# Nanobody mutations against the HicA-like protein YcfA

The binder covers a surface of β-strands, an adjoining loop and a helical flank, where basic side chains border hydrophobic ones. That surface belongs to YcfA, a predicted bacterial RNA-binding protein of the HicA-like mRNA interferase family, with a dsRBD-like fold.

Target sequence: MSPKRPTETPKEVIRRLLADGWTERRGKGDHRNFVKPGHGVVTVDTGVREIPIGTLRNIYRVAGWPW

Starting nanobody (VHH), 126 residues: QVQLVESGGGLVQAGDSLRLSCAASGRIQSFIAVAWFRQAPGKEREFVAAILIDEDDTYYADSVRGRFTISKDNAKNTVNLRMNSLKSEDTAIYYCAALGNAGAFIIEDEEDYDYWGQGTQVTVSS

A model of the two together, with the target as the first chain:
Amino acid sequence: MSPKRPTETPKEVIRRLLADGWTERRGKGDHRNFVKPGHGVVTVDTGVREIPIGTLRNIYRVAGWPW
Amino acid sequence: QVQLVESGGGLVQAGDSLRLSCAASGRIQSFIAVAWFRQAPGKEREFVAAILIDEDDTYYADSVRGRFTISKDNAKNTVNLRMNSLKSEDTAIYYCAALGNAGAFIIEDEEDYDYWGQGTQVTVSS
Repeated sequence: MSPKRPTETPKEVIRRLLADGWTERRGKGDHRNFVKPGHGVVTVDTGVREIPIGTLRNIYRVAGWPW
Repeated sequence: QVQLVESGGGLVQAGDSLRLSCAASGRIQSFIAVAWFRQAPGKEREFVAAILIDEDDTYYADSVRGRFTISKDNAKNTVNLRMNSLKSEDTAIYYCAALGNAGAFIIEDEEDYDYWGQGTQVTVSS
């Protein structure tokens, strides 16, 4: 039985984005937007308890973080 | 089902200006981003410009920065691309693309956009 990939919360992901040099831009509702030159835009839905695994993988891809 | 329709293309002379419009069947405020891409004959489609709908933040390819301006018009429900100082190198089919939902995206990456128009031809003669 392979270990499941741990889930992550919006707060954890936002903390890592800020530490990695992402700058917050104004978002909409529960969505907070982060930008970094040479990467892209990450939108984090703070209205969820845990970020869905597919969304989290996409955040890692855009941020250039090893999955 | 979201539909995007581009308009405003045509044949112009180098140095001229053109204004492209992208009309959406739904409200543009429902999108996260709208972008313009272009494809010149024999080349890959490339990013031109994008706007984050709620933030009004704009992004441009280096080749068009300072000459092109992307903007939104809430009253007309369009996203527009004003193209100044056109060059023969700007000759291409211009596509509007929109992003409805995403947790993350690369603003220049066409694979991240959900909805696409059929394109409008811009031809710049010297």

All structures and outcomes here are computed, and none has been confirmed by experiment. Numbering runs sequentially along each chain and follows no antibody scheme.

At the start, the binder's CDR3 pairs backbone to backbone with the target strand bearing V41 and T43 and reaches the helix bearing N58, R61 and V62. CDR1 and CDR2 face the target's basic R25–K28 stretch. Each variant is compared with its parent, the best design so far.

## L52Y

The modeled complex suggests that L52Y does not appreciably change binding. In CDR2, leucine rests against target V41, and tyrosine does the same. The larger ring finds no additional partner, and the parent keeps L52.

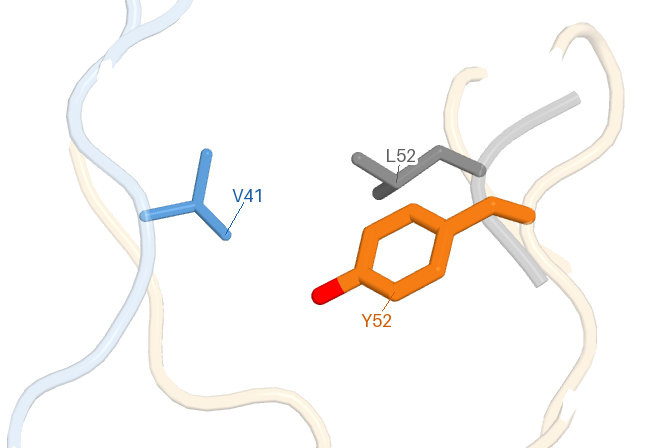
L52Y beside target V41, with the old side chain gray, the new one orange and target residues blue, as in the other close-ups. Dashes in these pictures mark polar contacts in a single prediction; a bond that most other predictions lack is treated as absent in the text.

## F105Y

With F105Y, predicted affinity rises relative to the parent. Both aromatic residues lie against target V41 and share a backbone hydrogen bond with it. The added hydroxyl may suit a partly exposed strand surface, but no new contact explains the gain. Y105 is carried forward.

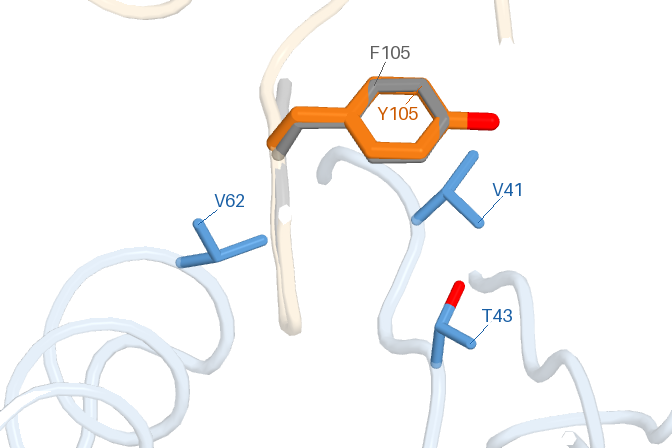
F105Y with target V41, T43 and V62.

## E55D and A104N

Variant E55D/A104N is predicted to be a severely compromised binder. It has no reliable bound arrangement, so only the old contacts can be read. Binder E55 grazes target R25, R26 and N33, whereas A104 nestles among target V42, N58, I59 and V62 and hydrogen-bonds to N58 through its backbone. A larger, polar asparagine plausibly fits that mostly hydrophobic pocket poorly, though E55D may contribute. Neither mutation is kept.

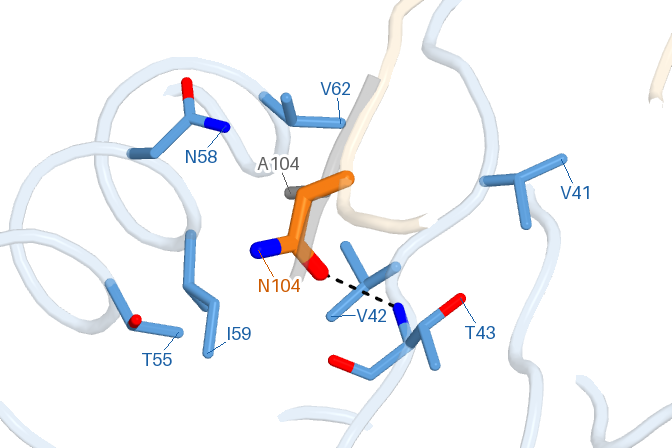
A104N with target V42, N58, I59, V62 and their neighbors.

## D54E and D109S

The binder bearing D54E and D109S is expected to engage the target less tightly than the parent. In CDR2, the longer glutamate lies against target K28 without aspartate's salt bridge. In CDR3, serine reduces a salt bridge with target R61 to a hydrogen bond. Weaker charge pairing on a basic surface is a likely cause, and both mutations are dropped.

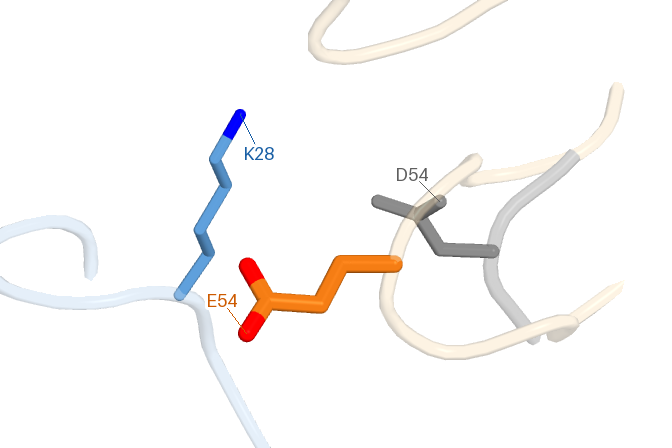
D54E beside target K28.

## L52Y with Y105 in place

The model suggests that L52Y loosens binding in this parent. Leucine here only brushes target R25, and tyrosine only brushes target V41, while binder E111 gains a salt bridge with target R61. These contacts do not account for the loss. A mutation that looked neutral earlier can evidently depend on its background, and L52 stays.

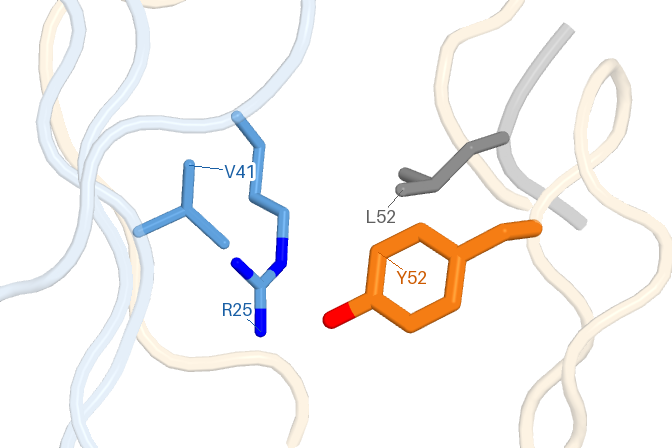
L52Y with target R25 and V41.

## Q29S, E55A and I107V

For Q29S/E55A/I107V, computed affinity increases over the parent. In CDR1, S29 makes a backbone hydrogen bond to target K28, which glutamine only skimmed. A55 retains light contact with target R25 and R26 but leaves N33, and V107 comes just within reach of target V41.

Elsewhere, binder I32 settles against target T43 and binder L52 against target V41. Binder D54 trades its salt bridge with target K28 for a backbone hydrogen bond to target R26. Smaller side chains may let the loops sit closer, although no single mutation can be credited. All three enter the parent.

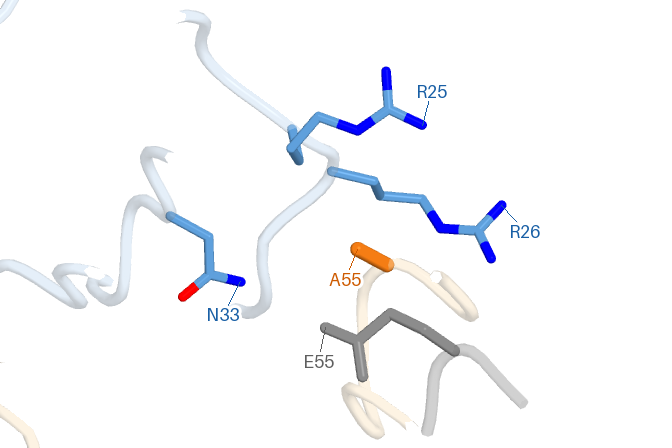
E55A with target R25, R26 and N33.

## S30P, I32G and D57Y

Variant S30P/I32G/D57Y behaves as a weaker binder in the prediction. Binder position 30 has no stable contact before or after. G32 gives up isoleucine's packing on target T43, and Y57 lies along target R25 without aspartate's salt bridge. Binder A102 also leaves T43, while A104 gains contact with target N58. The lost charge pair may matter, as may the effects of proline and glycine on CDR1's shape. The parent is unchanged.

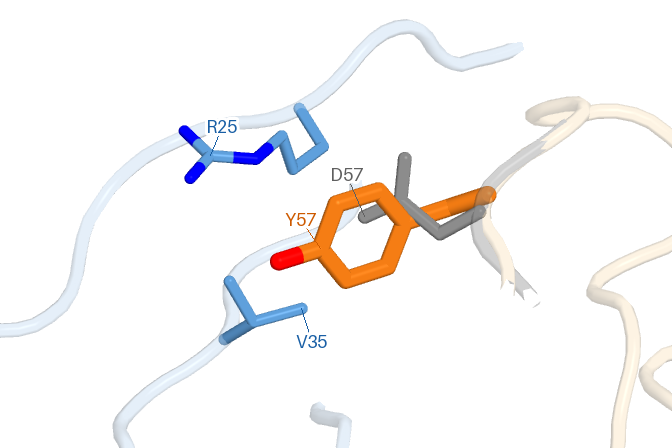
D57Y with target R25 and V35.

## Y59T

The binder bearing Y59T is predicted to engage the target far less tightly. Tyrosine touches target V35 and V41 only lightly, and threonine reaches neither. The effects spread: binder I32 leaves target T43, and D54 loses its hold on target R26 and G27, although A104 gains packing on target N58. The ring probably helps position the binding loops, doing more than its direct contacts imply. Y59 is retained.

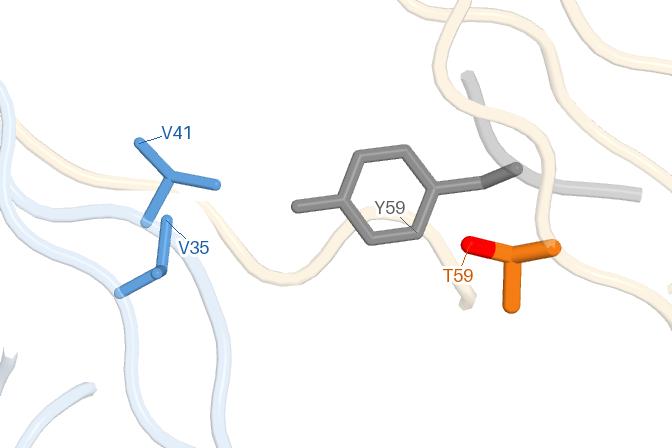
Y59T with target V35 and V41.

## D56G, L99I and E111G

The modeled complex suggests that D56G, L99I and E111G together tighten binding. G56 forfeits a salt bridge with target R26, and CDR3 positions 99 and 111 have no lasting target contact in either form. The contacts leave the gain unexplained, though glycine might let a loop adopt a more suitable turn. The three mutations are carried forward.

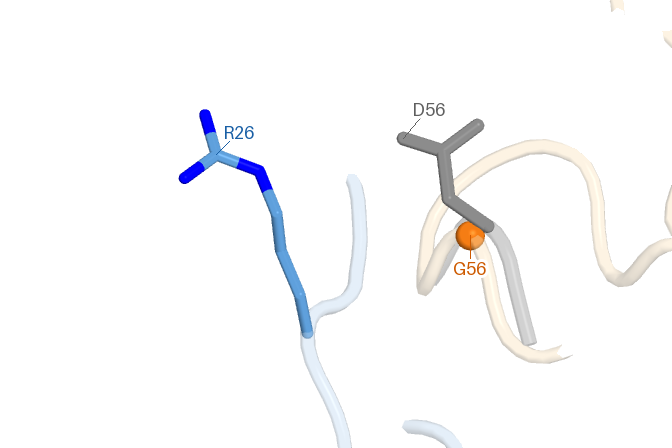
D56G beside target R26.

## L52V, D54Y and D112S

With L52V/D54Y/D112S, predicted affinity falls sharply. The model cannot place this binder with confidence. In the parent, L52 covers target V41, D54 lies against target G27 and K28, and D112 pairs with target R61. Shortening the leucine, adding bulk at the loop and removing a charge could each hurt, and their effects cannot be separated. None is kept.

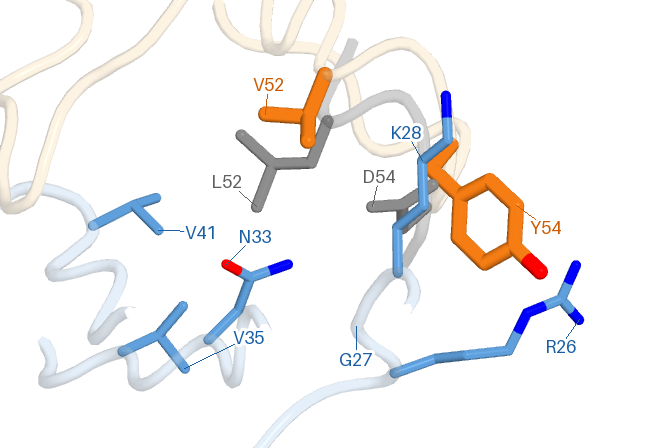
D54Y and L52V with the target's R26–K28 loop, N33, V35 and V41.

## E110R

Variant E110R is modeled as a binder roughly equivalent to the parent. Neither side chain holds a contact with the target, which probably explains why this CDR3 position tolerates charge reversal despite the basic surface. E110 stays.

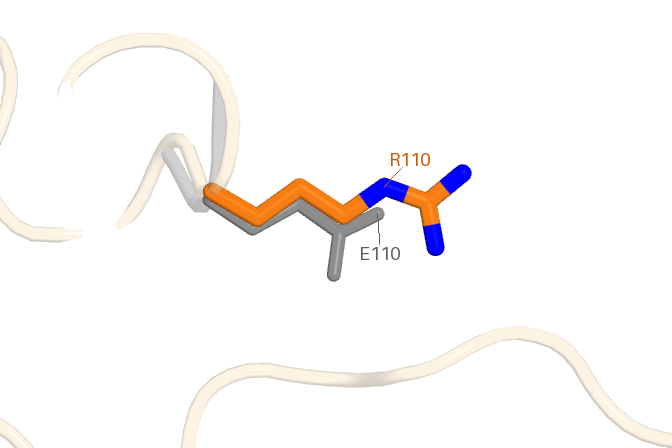
E110R, with no target residue close enough to be drawn.

## A55N and G103Y

The binder bearing A55N and G103Y is expected to hold the target less tightly than the parent. A55 lies against target R25 and pairs with the backbone of target R26, while asparagine shifts its packing to R26 and hydrogen-bonds there. Y103 preserves glycine's backbone bond with target T43 and adds packing on target H31, T43 and T55.

Binder I106 gains contact with target V62, but binder I32, D54 and A102 lose packing on target T43, G27 and H31, respectively. The bulkier residues may win their contacts by displacing neighbors. Both are dropped.

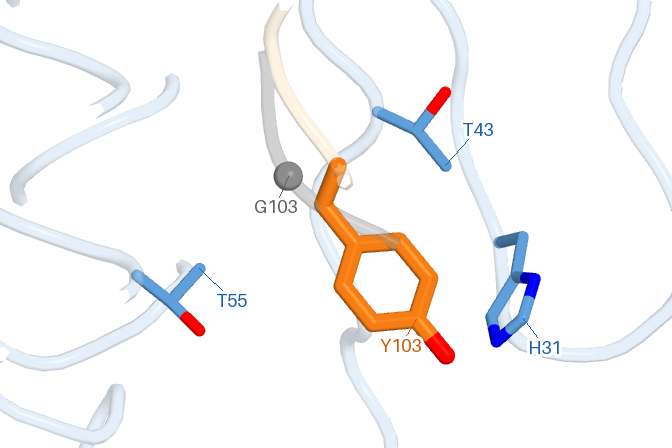
G103Y with target H31, T43 and T55.

## A55P

The model suggests that A55P loosens binding. Proline packs against target R26 and still makes a backbone hydrogen bond to it, but alanine's contact with target R25 and its backbone-to-backbone pairing with R26 are gone. Proline lacks an amide hydrogen and restricts the chain, either of which could disturb this CDR2 turn. A55 is retained.

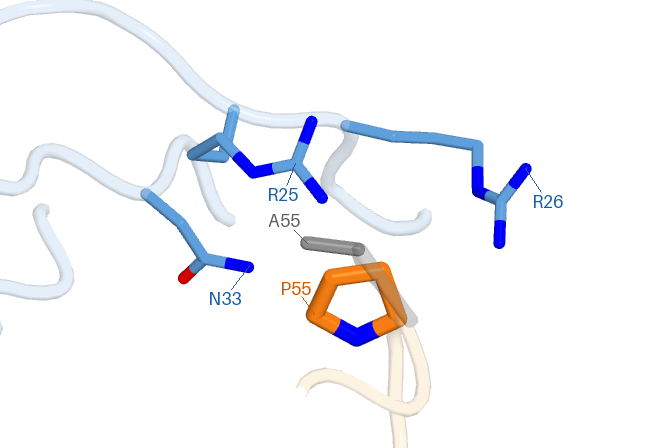
A55P with target R25, R26 and N33.

## D57Q, Y59I and G103K

For D57Q/Y59I/G103K, computed affinity drops far below the parent's. Neutral Q57 loses the salt bridge with target R25 and hardly reaches it, and binder I59 loses tyrosine's light contacts with target V35 and V41. K103 keeps the backbone bond with target T43, hydrogen-bonds to target H31 and rests on target T55.

Binder D54 and D109 gain salt bridges with target K28 and R61, and I106 meets target V62, but binder I32, L52 and D54 lose packing. Removing Y59 was costly on its own, so it is a plausible contributor here. The variant is set aside.

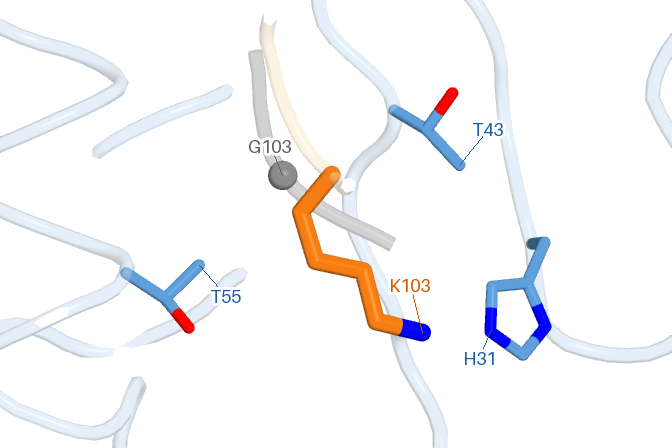
G103K with target H31, T43 and T55.

## L52Y and A102Y

Variant L52Y/A102Y is predicted to be a much poorer binder. Each tyrosine keeps its predecessor's partners: target V41 for position 52, and target H31 and T43 for position 102. Binder I106 gains target V62, but I32 and D54 lose packing, and A55 loses its backbone pairing with target R26. The rings may prop the loops away from the surface. Neither is kept.

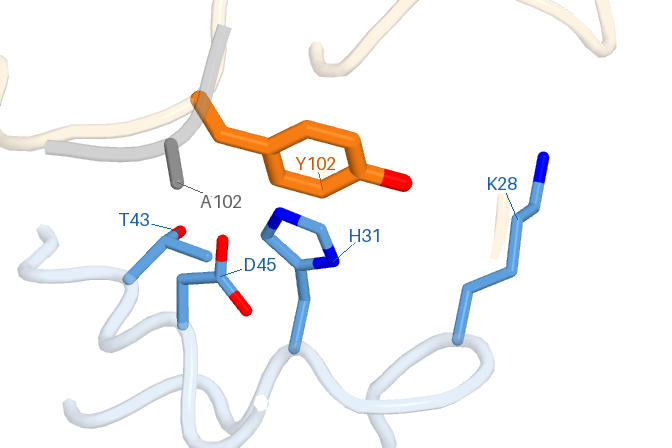
A102Y with target K28, H31, T43 and D45.

## I32Q, D57Y and Y105W

The binder bearing I32Q, D57Y and Y105W engages the target much less tightly in the model. Q32 replaces packing on target T43 with a hydrogen bond, Y57 again loses the salt bridge with target R25, and W105 keeps tyrosine's contacts with target V41.

Binder I106 and D109 gain contacts on the target helix, while D54, A55 and A102 lose contacts with target G27, R26 and H31. The missing charge and larger ring could both shift the binder's seating. The parent stands.

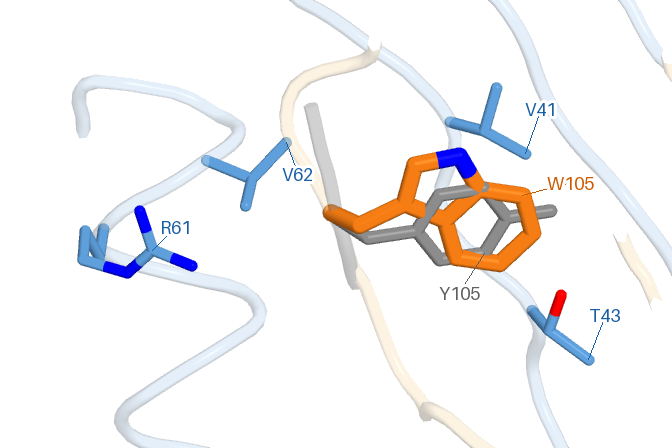
Y105W with target V41, T43, R61 and V62.

## I32D and N101D

The modeled complex suggests that I32D and N101D tighten binding. D32 touches target T43 more lightly than isoleucine did, and D101 just reaches target H31, where asparagine had no steady partner. Binder A102 exchanges packing on target H31 and T43 for a backbone hydrogen bond to target N58. That bond, or added negative charge near a basic target, may explain the gain. Both aspartates enter the parent.

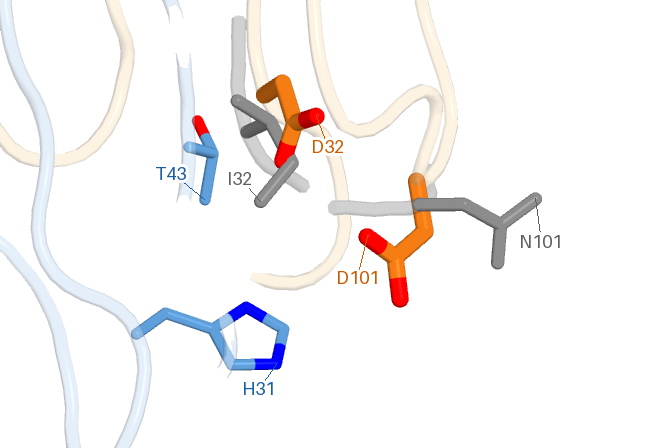
I32D and N101D with target H31 and T43.

## D32N, D101E and D112T

With D32N/D101E/D112T, predicted affinity decreases. N32 grazes target H31 as well as T43, E101 loses touch with H31, and T112 gives up the salt bridge with target R61. Binder A102 also loses its bond to target N58. Both the amount and the placement of negative charge may matter, and the three aspartates stay.

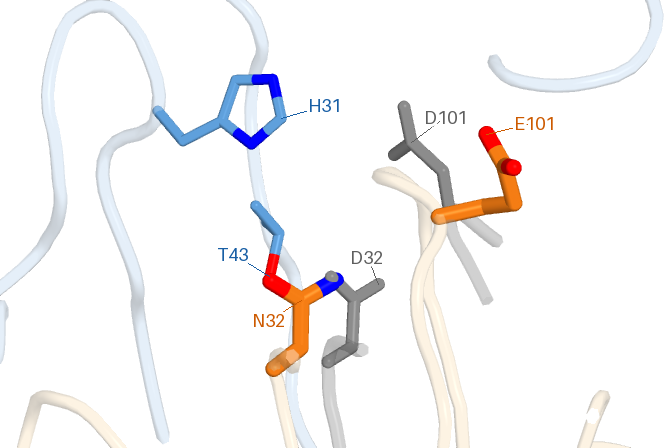
D32N and D101E with target H31 and T43.

## L52Y, G103S and D112N

Variant L52Y/G103S/D112N is modeled as a greatly weakened binder. No dependable complex emerges. The parent uses these positions to cover target V41, pair with the backbone of target T43 and form a salt bridge with target R61. Added bulk and lost charge are plausible causes, but their shares are unknown. The mutations are discarded.

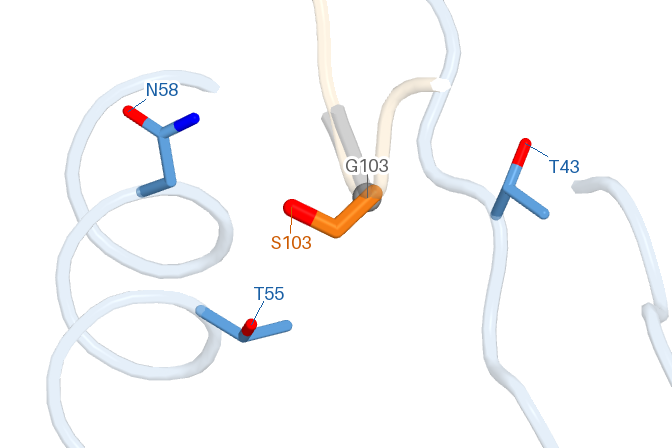
G103S with target T43, T55 and N58.

## The final design

The best design is the I32D/N101D variant, which also carries Q29S, E55A, D56G, L99I, F105Y, I107V and E111G. It is predicted to bind far better than the start, with a confidently modeled interface.

Final sequence: QVQLVESGGGLVQAGDSLRLSCAASGRISSFDAVAWFRQAPGKEREFVAAILIDAGDTYYADSVRGRFTISKDNAKNTVNLRMNSLKSEDTAIYYCAAIGDAGAYIVEDEGDYDYWGQGTQVTVSS

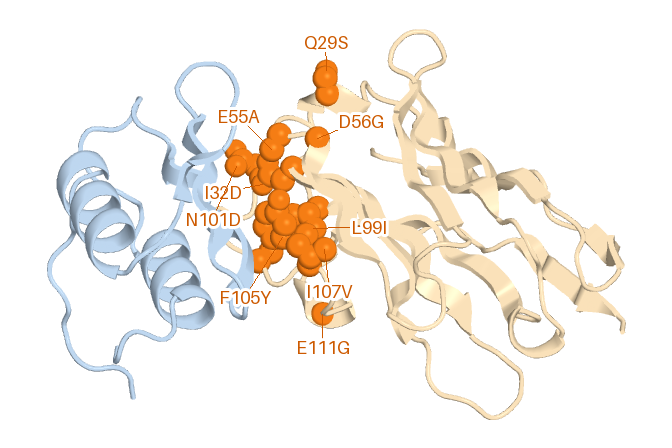
The final complex, with the target pale blue, the binder pale orange and side chains that differ from the start as orange spheres.

## What this target wants from a binder

The predictions favor a CDR3 that runs closely along the target strand, with G103 and Y105 pairing with the backbones of target T43 and V41. Tyrosine outperforms phenylalanine at 105. Small A104 fits among target V42, N58, I59 and V62, A102 hydrogen-bonds to N58, and hydrophobic I106 covers V62. Enlarging positions 102–104 accompanies predicted losses, always alongside other mutations.

In CDR2, the models favor leucine at 52 against target V41, alanine at 55 beside the backbone of target R26, and tyrosine at 59 despite its light contact. Binder D54 and S29 hold the target's G27–K28 loop. The clearest single changes to avoid are Y59T and A55P, and L52Y never brings a predicted gain.

Negative charge is favored in particular places. Binder D57 pairs with target R25 and D112 with target R61, and every variant replacing either is predicted to be weaker, though none isolates the effect. Aspartates at 32 and 101 help as a pair, whereas the acids at 56, 110 and 111 appear dispensable. Overall, the predictions favor compact residues that preserve backbone pairing over bulky ones that add contacts at their neighbors' expense.